Side-chain changes in a nanobody designed against an Opisthorchiidae dynein light chain

The starting design is a 123-residue nanobody that lays its CDR2 alongside a strand of the target, a dynein light chain from Opisthorchiidae flukes. All structures and binding effects here are computed rather than measured, and they may not hold in a real protein.

Target sequence, which may be a single domain: MSEETQQRAVVKSAVMSEEMLNEAIYISADVVKKHKKQKKIAEEVKKAMDKKYGPTWHCVVGKDYGSFVTFDAKNLLFFYLDDQAILLFKRG

Starting nanobody: QVQLVESGGGLVQAGGSLRLSCAASGRTSSIDTMAWFRQAPGKEREFVAAVRRGGLMVYADSVKGRFTISRDNAKNTVFLQMNSLKPEDTAVYYCAATPAGSRNGLESGWDYWGQGTQVTVSS

Predicted starting complex, target first:
């Protein structure tokens, strides 16, 4: 029963370089390992993306939702990490 | 220095299965993530799946539920089990790898690439 923390991500929509996409998912995976509340996860992912790639990132975390946002070119990612839907985009 | 060698490609009927392998050699202790990409004729290369040393698996939506990525850390080998294959899966499949502790460099990406293996799915 001592399962390692194997996480599974599924990329639903990406307008983002392959390099940034992978990094954004790895950042998100690390945050989810440390925090369980969705608002805290969104806050920490946004902060990490701001630090690495500059402001202004936005992050939404939930179970299942639709979204449609305006975003700066090549800075949008929507993916599932296990049962968590994560929307990440840069605007402003 | 790391070398990646893909194997397991071939011709298969739609609905069939194939298993791809990618063996890493050289300075493999630094490898954190191994991945599969594919490129169909006339299309841009696209991400298929990746797995980190710590177990995080990432899939493109187009292959979710049909493809399974796995990794043998002791053998530094990544596998891609492809089930329910469709003609749209026809492509050259490339193995890629990147080291742990990727720096915050703007040019960071997949540092190592294999030569590719052809997968052809006939209807």
């Amino acid at each position: 029963m001592s399962e390692e923390t194997q996480q599974r991500a599924v990329v639903k929509s990406a307008v983002m370089s392959e390099e940034m996409l992978n990094e954004a998912i790895y950042i998100s995976a690390d945050v989810v390992k440390k925090h369980k509340k969705q608002k805290k996860i969104a806050e920490e992912v946004k902060k990490a993306m701001d630090k690495k790639y500059g402001p202004t990132w936005h992050c939404v975390v939930g179970k299942d939702y639709g979204s449609f946002v305006t975003f700066d070119a090549k800075n949008l990612l929507f993916f599932y990490l296990d049962d968590q839907a994560i929307l990440l985009f840069k605007r402003g | 220095q790391v070398q990646l060698v893909e194997s397991g490609g071939g011709l298969v009927q739609a609905g069939g299965s194939l298993r791809l392998s990618c063996a890493a050699s050289g300075r493999t202790s630094s490898i954190d993530t191994m991945a599969w990409f594919r490129q169909a004729p006339g299309k841009e290369r696209e991400f298929v799946a990746a797995v980190r040393r710590g177990g995080l698996m990432v899939y493109a939506d187009s292959v979710k539920g049909r493809f399974t990525i796995s990794r043998d850390n002791a053998k530094n080998t990544v596998f891609l089990q492809m089930n329910s294959l469709k003609p749209e899966d026809t492509a050259v499949y490339y193995c890629a790898a990147t080291p742990a502790g990727s720096r915050n460099g703007l040019e960071s990406g997949w540092d190592y690439w294999g030569q590719g293996t052809q997968v052809t799915v006939s209807s």

Residues are numbered sequentially along each chain, without an antibody scheme. The binder's M57 makes backbone-to-backbone hydrogen bonds with target Q7 and A9, and its Y59 continues the pairing with A9 and V11 while resting against R8. Binder L56 and V58 lie between this strand and the target helix bearing I25, Y26 and A29, and binder R52 leans on Y26. In the framework, D61 forms a salt bridge with target K12, while K64 touches target V10 and sits near the like charge of K12. Each design below modifies the parent sequence, meaning the best one so far.

The first design changes N to W at position 104, in CDR3, and is expected to hurt. N104 has no stable contact with the target, and the tryptophan variant cannot be placed with confidence, so the contacts offer no explanation.

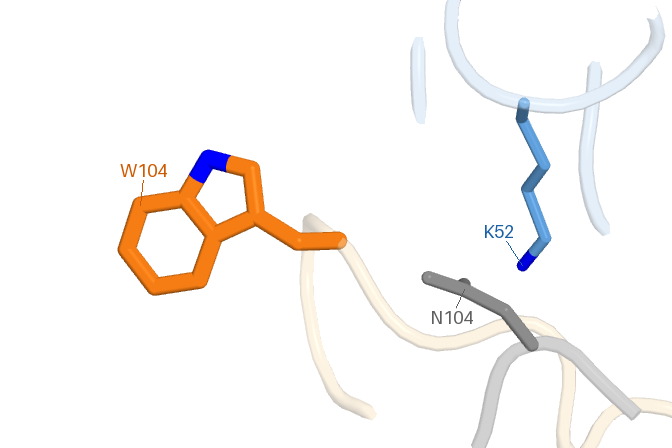
N to W at position 104, overlaid on the parent's pose near target K52, with the old side chain gray, the new one orange and the target blue. The close-ups each come from a single predicted structure, whose polar contacts are dashed; the description keeps to bonds found in a majority of the models.

Changing L to F at position 56, in CDR2, is predicted to diminish binding greatly. The leucine nestles among target Q7, I25, Y26 and A29. A rigid ring may be too bulky for this space between strand and helix, though the variant gives no reliable pose to confirm it.

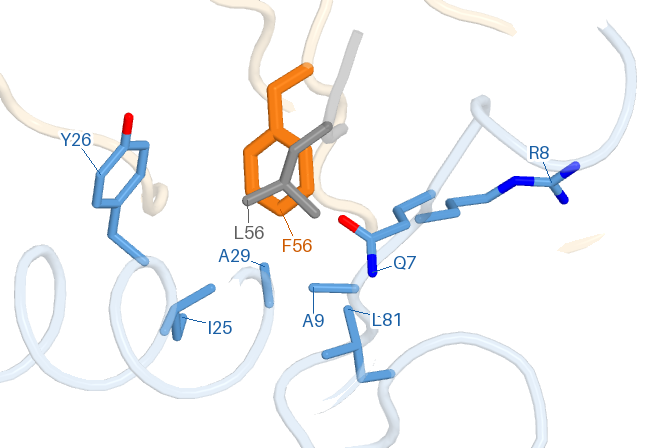
L to F at position 56, among target residues including Q7, I25, Y26 and A29.

A design with E to Y at position 107, in CDR3, scores far above the parent sequence. The glutamate has no lasting contact, whereas the tyrosine lies against E18 and L21 of the target helix, and the binder's pose shifts. The ring probably helps by covering nonpolar surface on L21, and removing a negative charge near E18 may contribute. Y107 is carried forward.

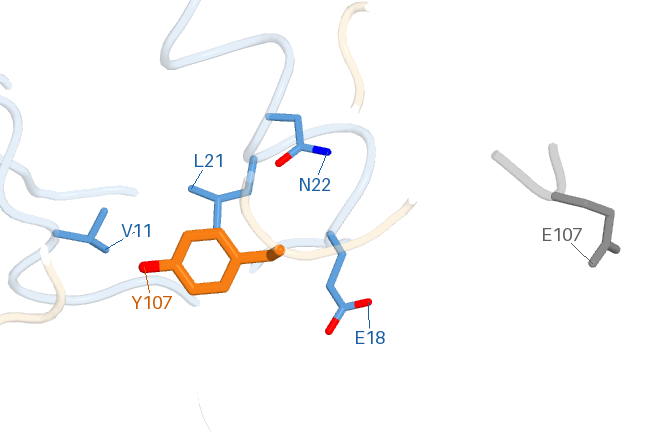
E to Y at position 107, with the old binder overlaid on the new pose by target V11, E18, L21 and N22.

Next, G to Y at position 55, in CDR2, is predicted to be harmless but no real help. The glycine only grazes target E4 through Q7. Tyrosine reaches target E4 and K33 and pairs its backbone with Q7, but these peripheral contacts apparently add little. The parent sequence keeps G55.

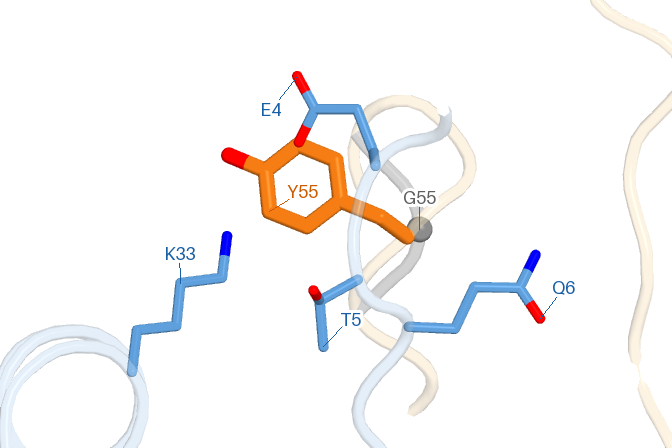
G to Y at position 55, with target E4, T5, Q6 and K33.

Three changes come together in the next design: I to D at position 31, M to L at position 57 and L to I at position 106. The set is expected to help. Position 31, in CDR1, makes no steady contact in either form. L57 keeps the methionine's backbone pairing and its contact with target R8, and adds Q6. In CDR3, where L106 only brushed target N22, I106 rests against L21 and hydrogen-bonds to E18 through its backbone.

Elsewhere, binder R52 trades its packing against target Y26 for a hydrogen bond to N22, and the backbones of binder R53 and G55 bond to Y26 and Q6, respectively. Binder L56 loses touch with A29, and V58 loosens from A9. The added hydrogen bonds may outweigh the lost packing, but no single change can take the credit. All three enter the parent sequence.

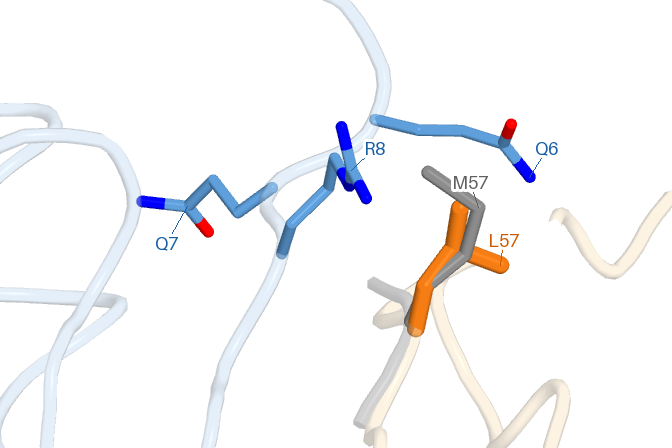
M to L at position 57, with target Q6, Q7 and R8.

Combining G to H at position 55, R to E at position 103 and S to D at position 108 is predicted to be very harmful. In the parent, G55 bonds to target Q6, R103 lightly touches target E23, and S108 bonds to target E18 through both backbone and side chain. The variant has no dependable pose. Repulsion between the two new acids and the target's glutamates is a plausible cause, although the changes cannot be separated.

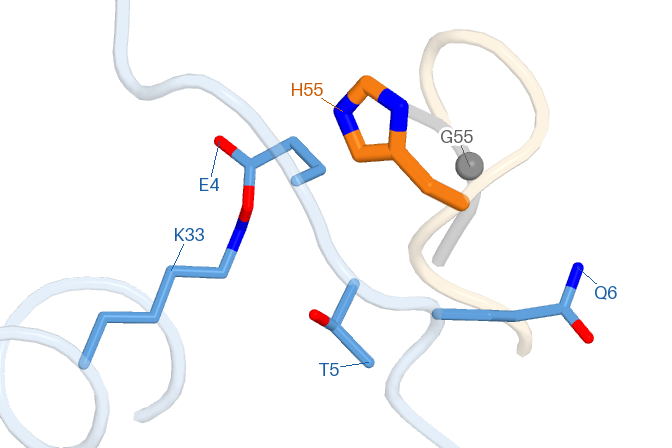
G to H at position 55, with target E4, T5, Q6 and K33.

Made on the present parent sequence, L to F at position 56 scores far below it. Here the leucine contacts target Q7 and Y26, and the phenylalanine also reaches R8, A9, I25, A29 and L81. Binder R52 moves from N22 to Y26 and V58 regains A9, while the backbone bonds from binder R53 to Y26 and I106 to E18 disappear. The larger ring seems to win its contacts by disturbing the fit along the helix.

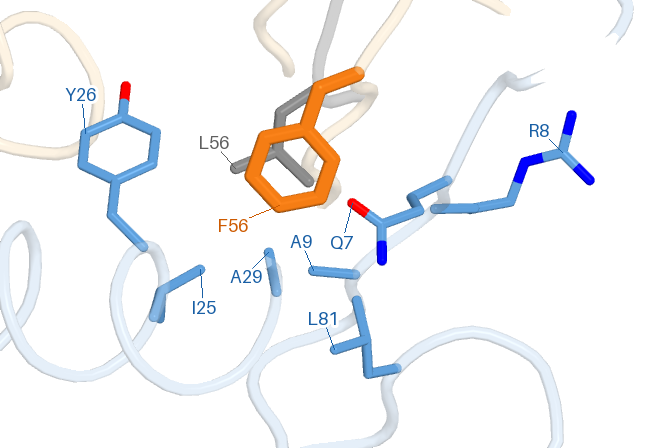
L to F at position 56, with target Q7, R8, A9, I25, Y26, A29 and L81.

Changing I to N at position 106 is expected to hurt badly. Isoleucine provides a hydrophobic partner for target L21 while its backbone bonds to E18. Polar asparagine would suit L21 poorly, which may be why the variant finds no convincing placement.

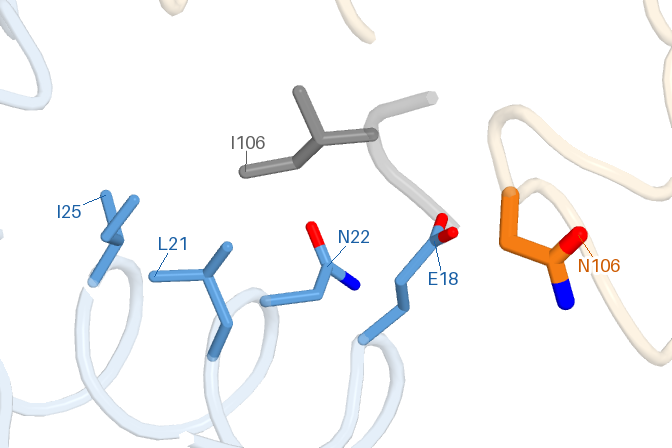
I to N at position 106, overlaid on the parent's pose by target E18, L21, N22 and I25.

One residue earlier, G to N at position 105 scores about level with the parent sequence. Asparagine sits against target E18, which glycine only skims, but the backbones of binder I106 and Y107 lose their bonds to that same glutamate. Gain and loss may cancel, and G105 stays.

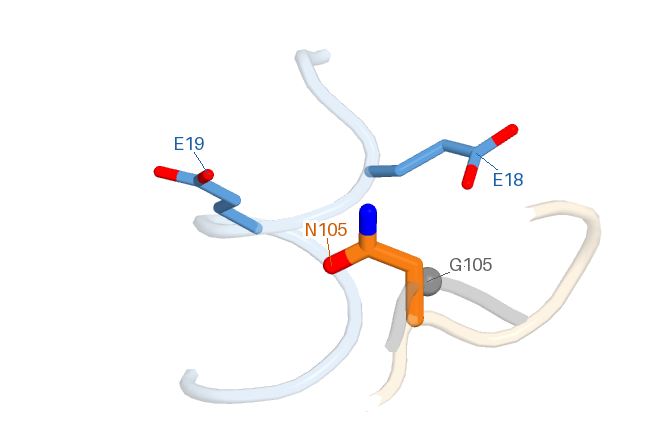
G to N at position 105, with target E18 and E19.

In CDR2, R to I at position 53 is predicted to diminish binding. The arginine lies against target Y26 and bonds to it through the backbone. Isoleucine holds no steady contact, and the bond from binder G55 to target Q6 also goes. A short, branched side chain may both fall short of Y26 and alter the shape of the loop.

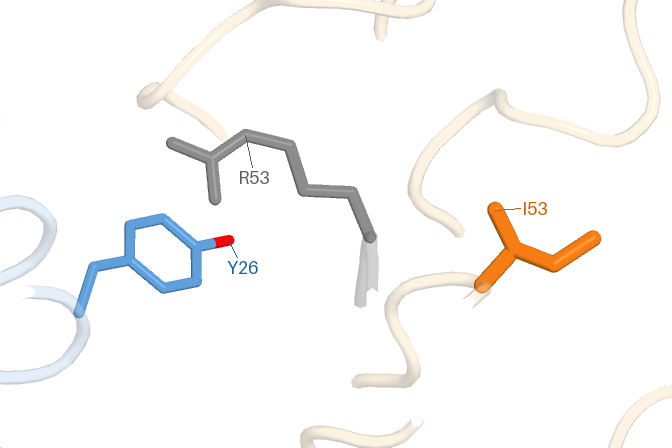
R to I at position 53, with target Y26.

The design with Y to L at position 59 scores far below the parent sequence. Leucine retains the contact with target R8 and the backbone pairing with A9, but loses the pairing with V11. Binder R53 also lets go of Y26, while the backbone of binder R103 gains a bond to N22. The flat aromatic ring may support R8 and the paired strands better than leucine can.

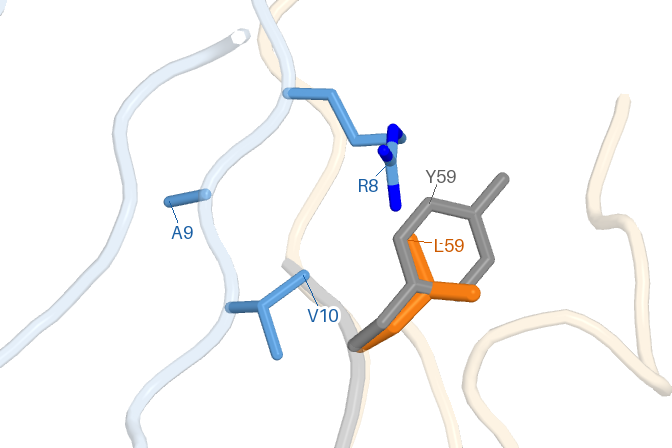
Y to L at position 59, with target R8, A9 and V10.

Changing N to L at position 104 is predicted to be harmful. Both side chains make only glancing contact with target N22, and the variant loses the bond from binder G55 to target Q6, in a different loop. The local contacts do not explain the result.

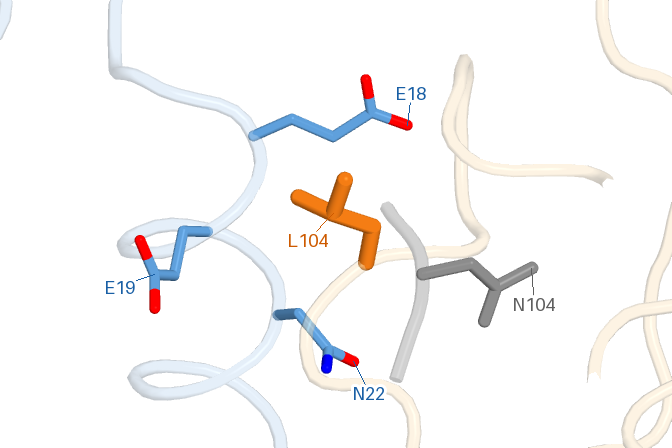
N to L at position 104, with target E18, E19 and N22.

Another design joins L to T at position 57, R to S at position 103 and I to L at position 106, and it is expected to hurt greatly. T57 keeps the strand pairing and adds a bond to the backbone of target Q7, but gives up the packing against Q6 and R8. S103 loses a faint contact with target E23, and L106 holds neither E18 nor L21. Binder R52 and V58 regain packing against Y26 and A9, while R53 loses its bond to Y26. Lost hydrophobic contact at positions 57 and 106 is a likely contributor, though the share of each change is unknown.

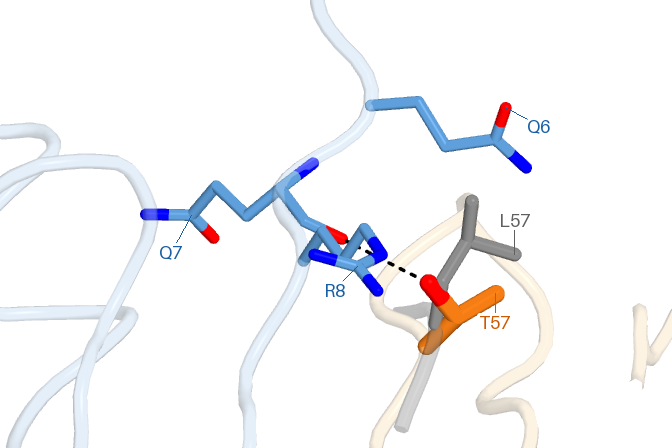
L to T at position 57, with target Q6, Q7 and R8.

In CDR1, T to E at position 33 is predicted to boost binding. Threonine has no regular contact with the target, glutamate only just reaches Y26, and binder Y59 loses its backbone pairing with V11. These contacts do not account for the gain. E33 joins the parent sequence.

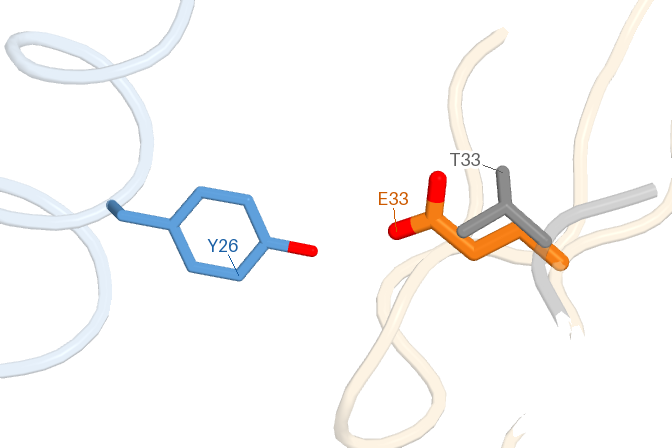
T to E at position 33, with target Y26.

Together, R to F at position 53, V to S at position 58 and S to A at position 108 are predicted to diminish binding sharply. In the parent, the R53 backbone bonds to target Y26, V58 grazes A9, and S108 bonds to E18. Alanine lacks the hydroxyl that serine offers E18, which may matter, but with three changes and no trustworthy pose the cause stays open.

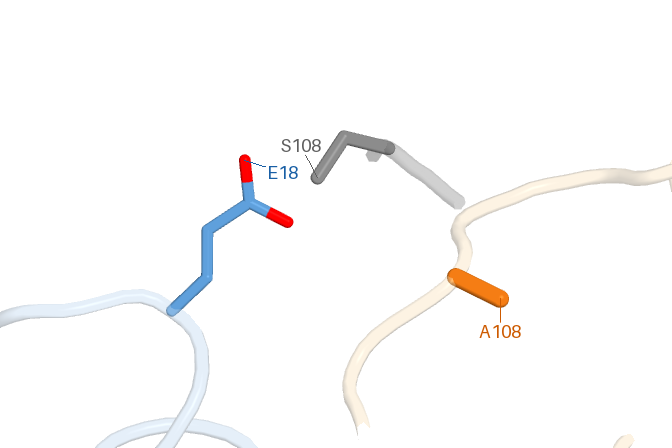
S to A at position 108, overlaid on the parent's pose by target E18.

Changing G to S at position 55 is expected to make little difference. In place of glycine's backbone bond to target Q6, serine hydrogen-bonds to E4 and pairs its backbone with Q7. This looks like an even exchange, and the parent sequence stands.

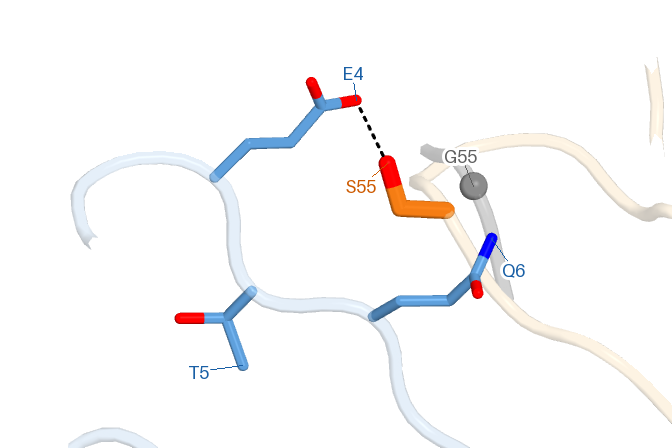
G to S at position 55, with target E4, T5 and Q6.

The best design overall carries I to D at position 31, T to E at position 33, M to L at position 57, L to I at position 106 and E to Y at position 107. It scores far above the starting design, and its interface is predicted with confidence.

Final nanobody: QVQLVESGGGLVQAGGSLRLSCAASGRTSSDDEMAWFRQAPGKEREFVAAVRRGGLLVYADSVKGRFTISRDNAKNTVFLQMNSLKPEDTAVYYCAATPAGSRNGIYSGWDYWGQGTQVTVSS

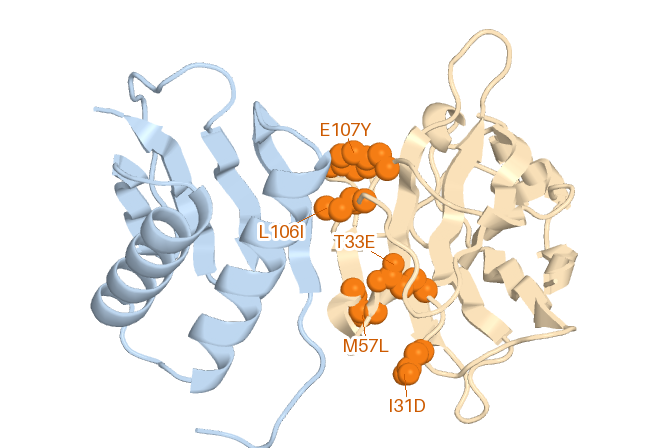
The final complex, with the target pale blue, the binder pale orange and the side chains that differ from the start as orange spheres.

The predictions favor a binder that holds both the target's strand and its neighboring helix. Along the strand, they favor backbone pairing with target Q7 and A9, supported by leucine at binder position 57 and tyrosine at 59 against R8, with an acidic D61 facing target K12. Position 56 suits leucine much better than phenylalanine. On the helix, they favor binder R52 and R53 at target N22 and Y26, hydrophobic I106 and aromatic Y107 over L21, and a small hydroxyl side chain at 108, which joins the backbone of positions 106 to 108 in bonding to target E18. Glutamate at binder position 33 is also preferred, for unclear reasons.

Binder position 55 tolerates tyrosine or serine, and 105 tolerates asparagine, without predicted gain. The predictions disfavor isoleucine at 53, leucine at 59, large hydrophobic residues at 104 and polar asparagine at 106. Less certainly, they disfavor acids in CDR3 near target E18 and E23. Extra contact at one position brings no predicted benefit in the designs where it costs the backbone hydrogen bonds to the helix.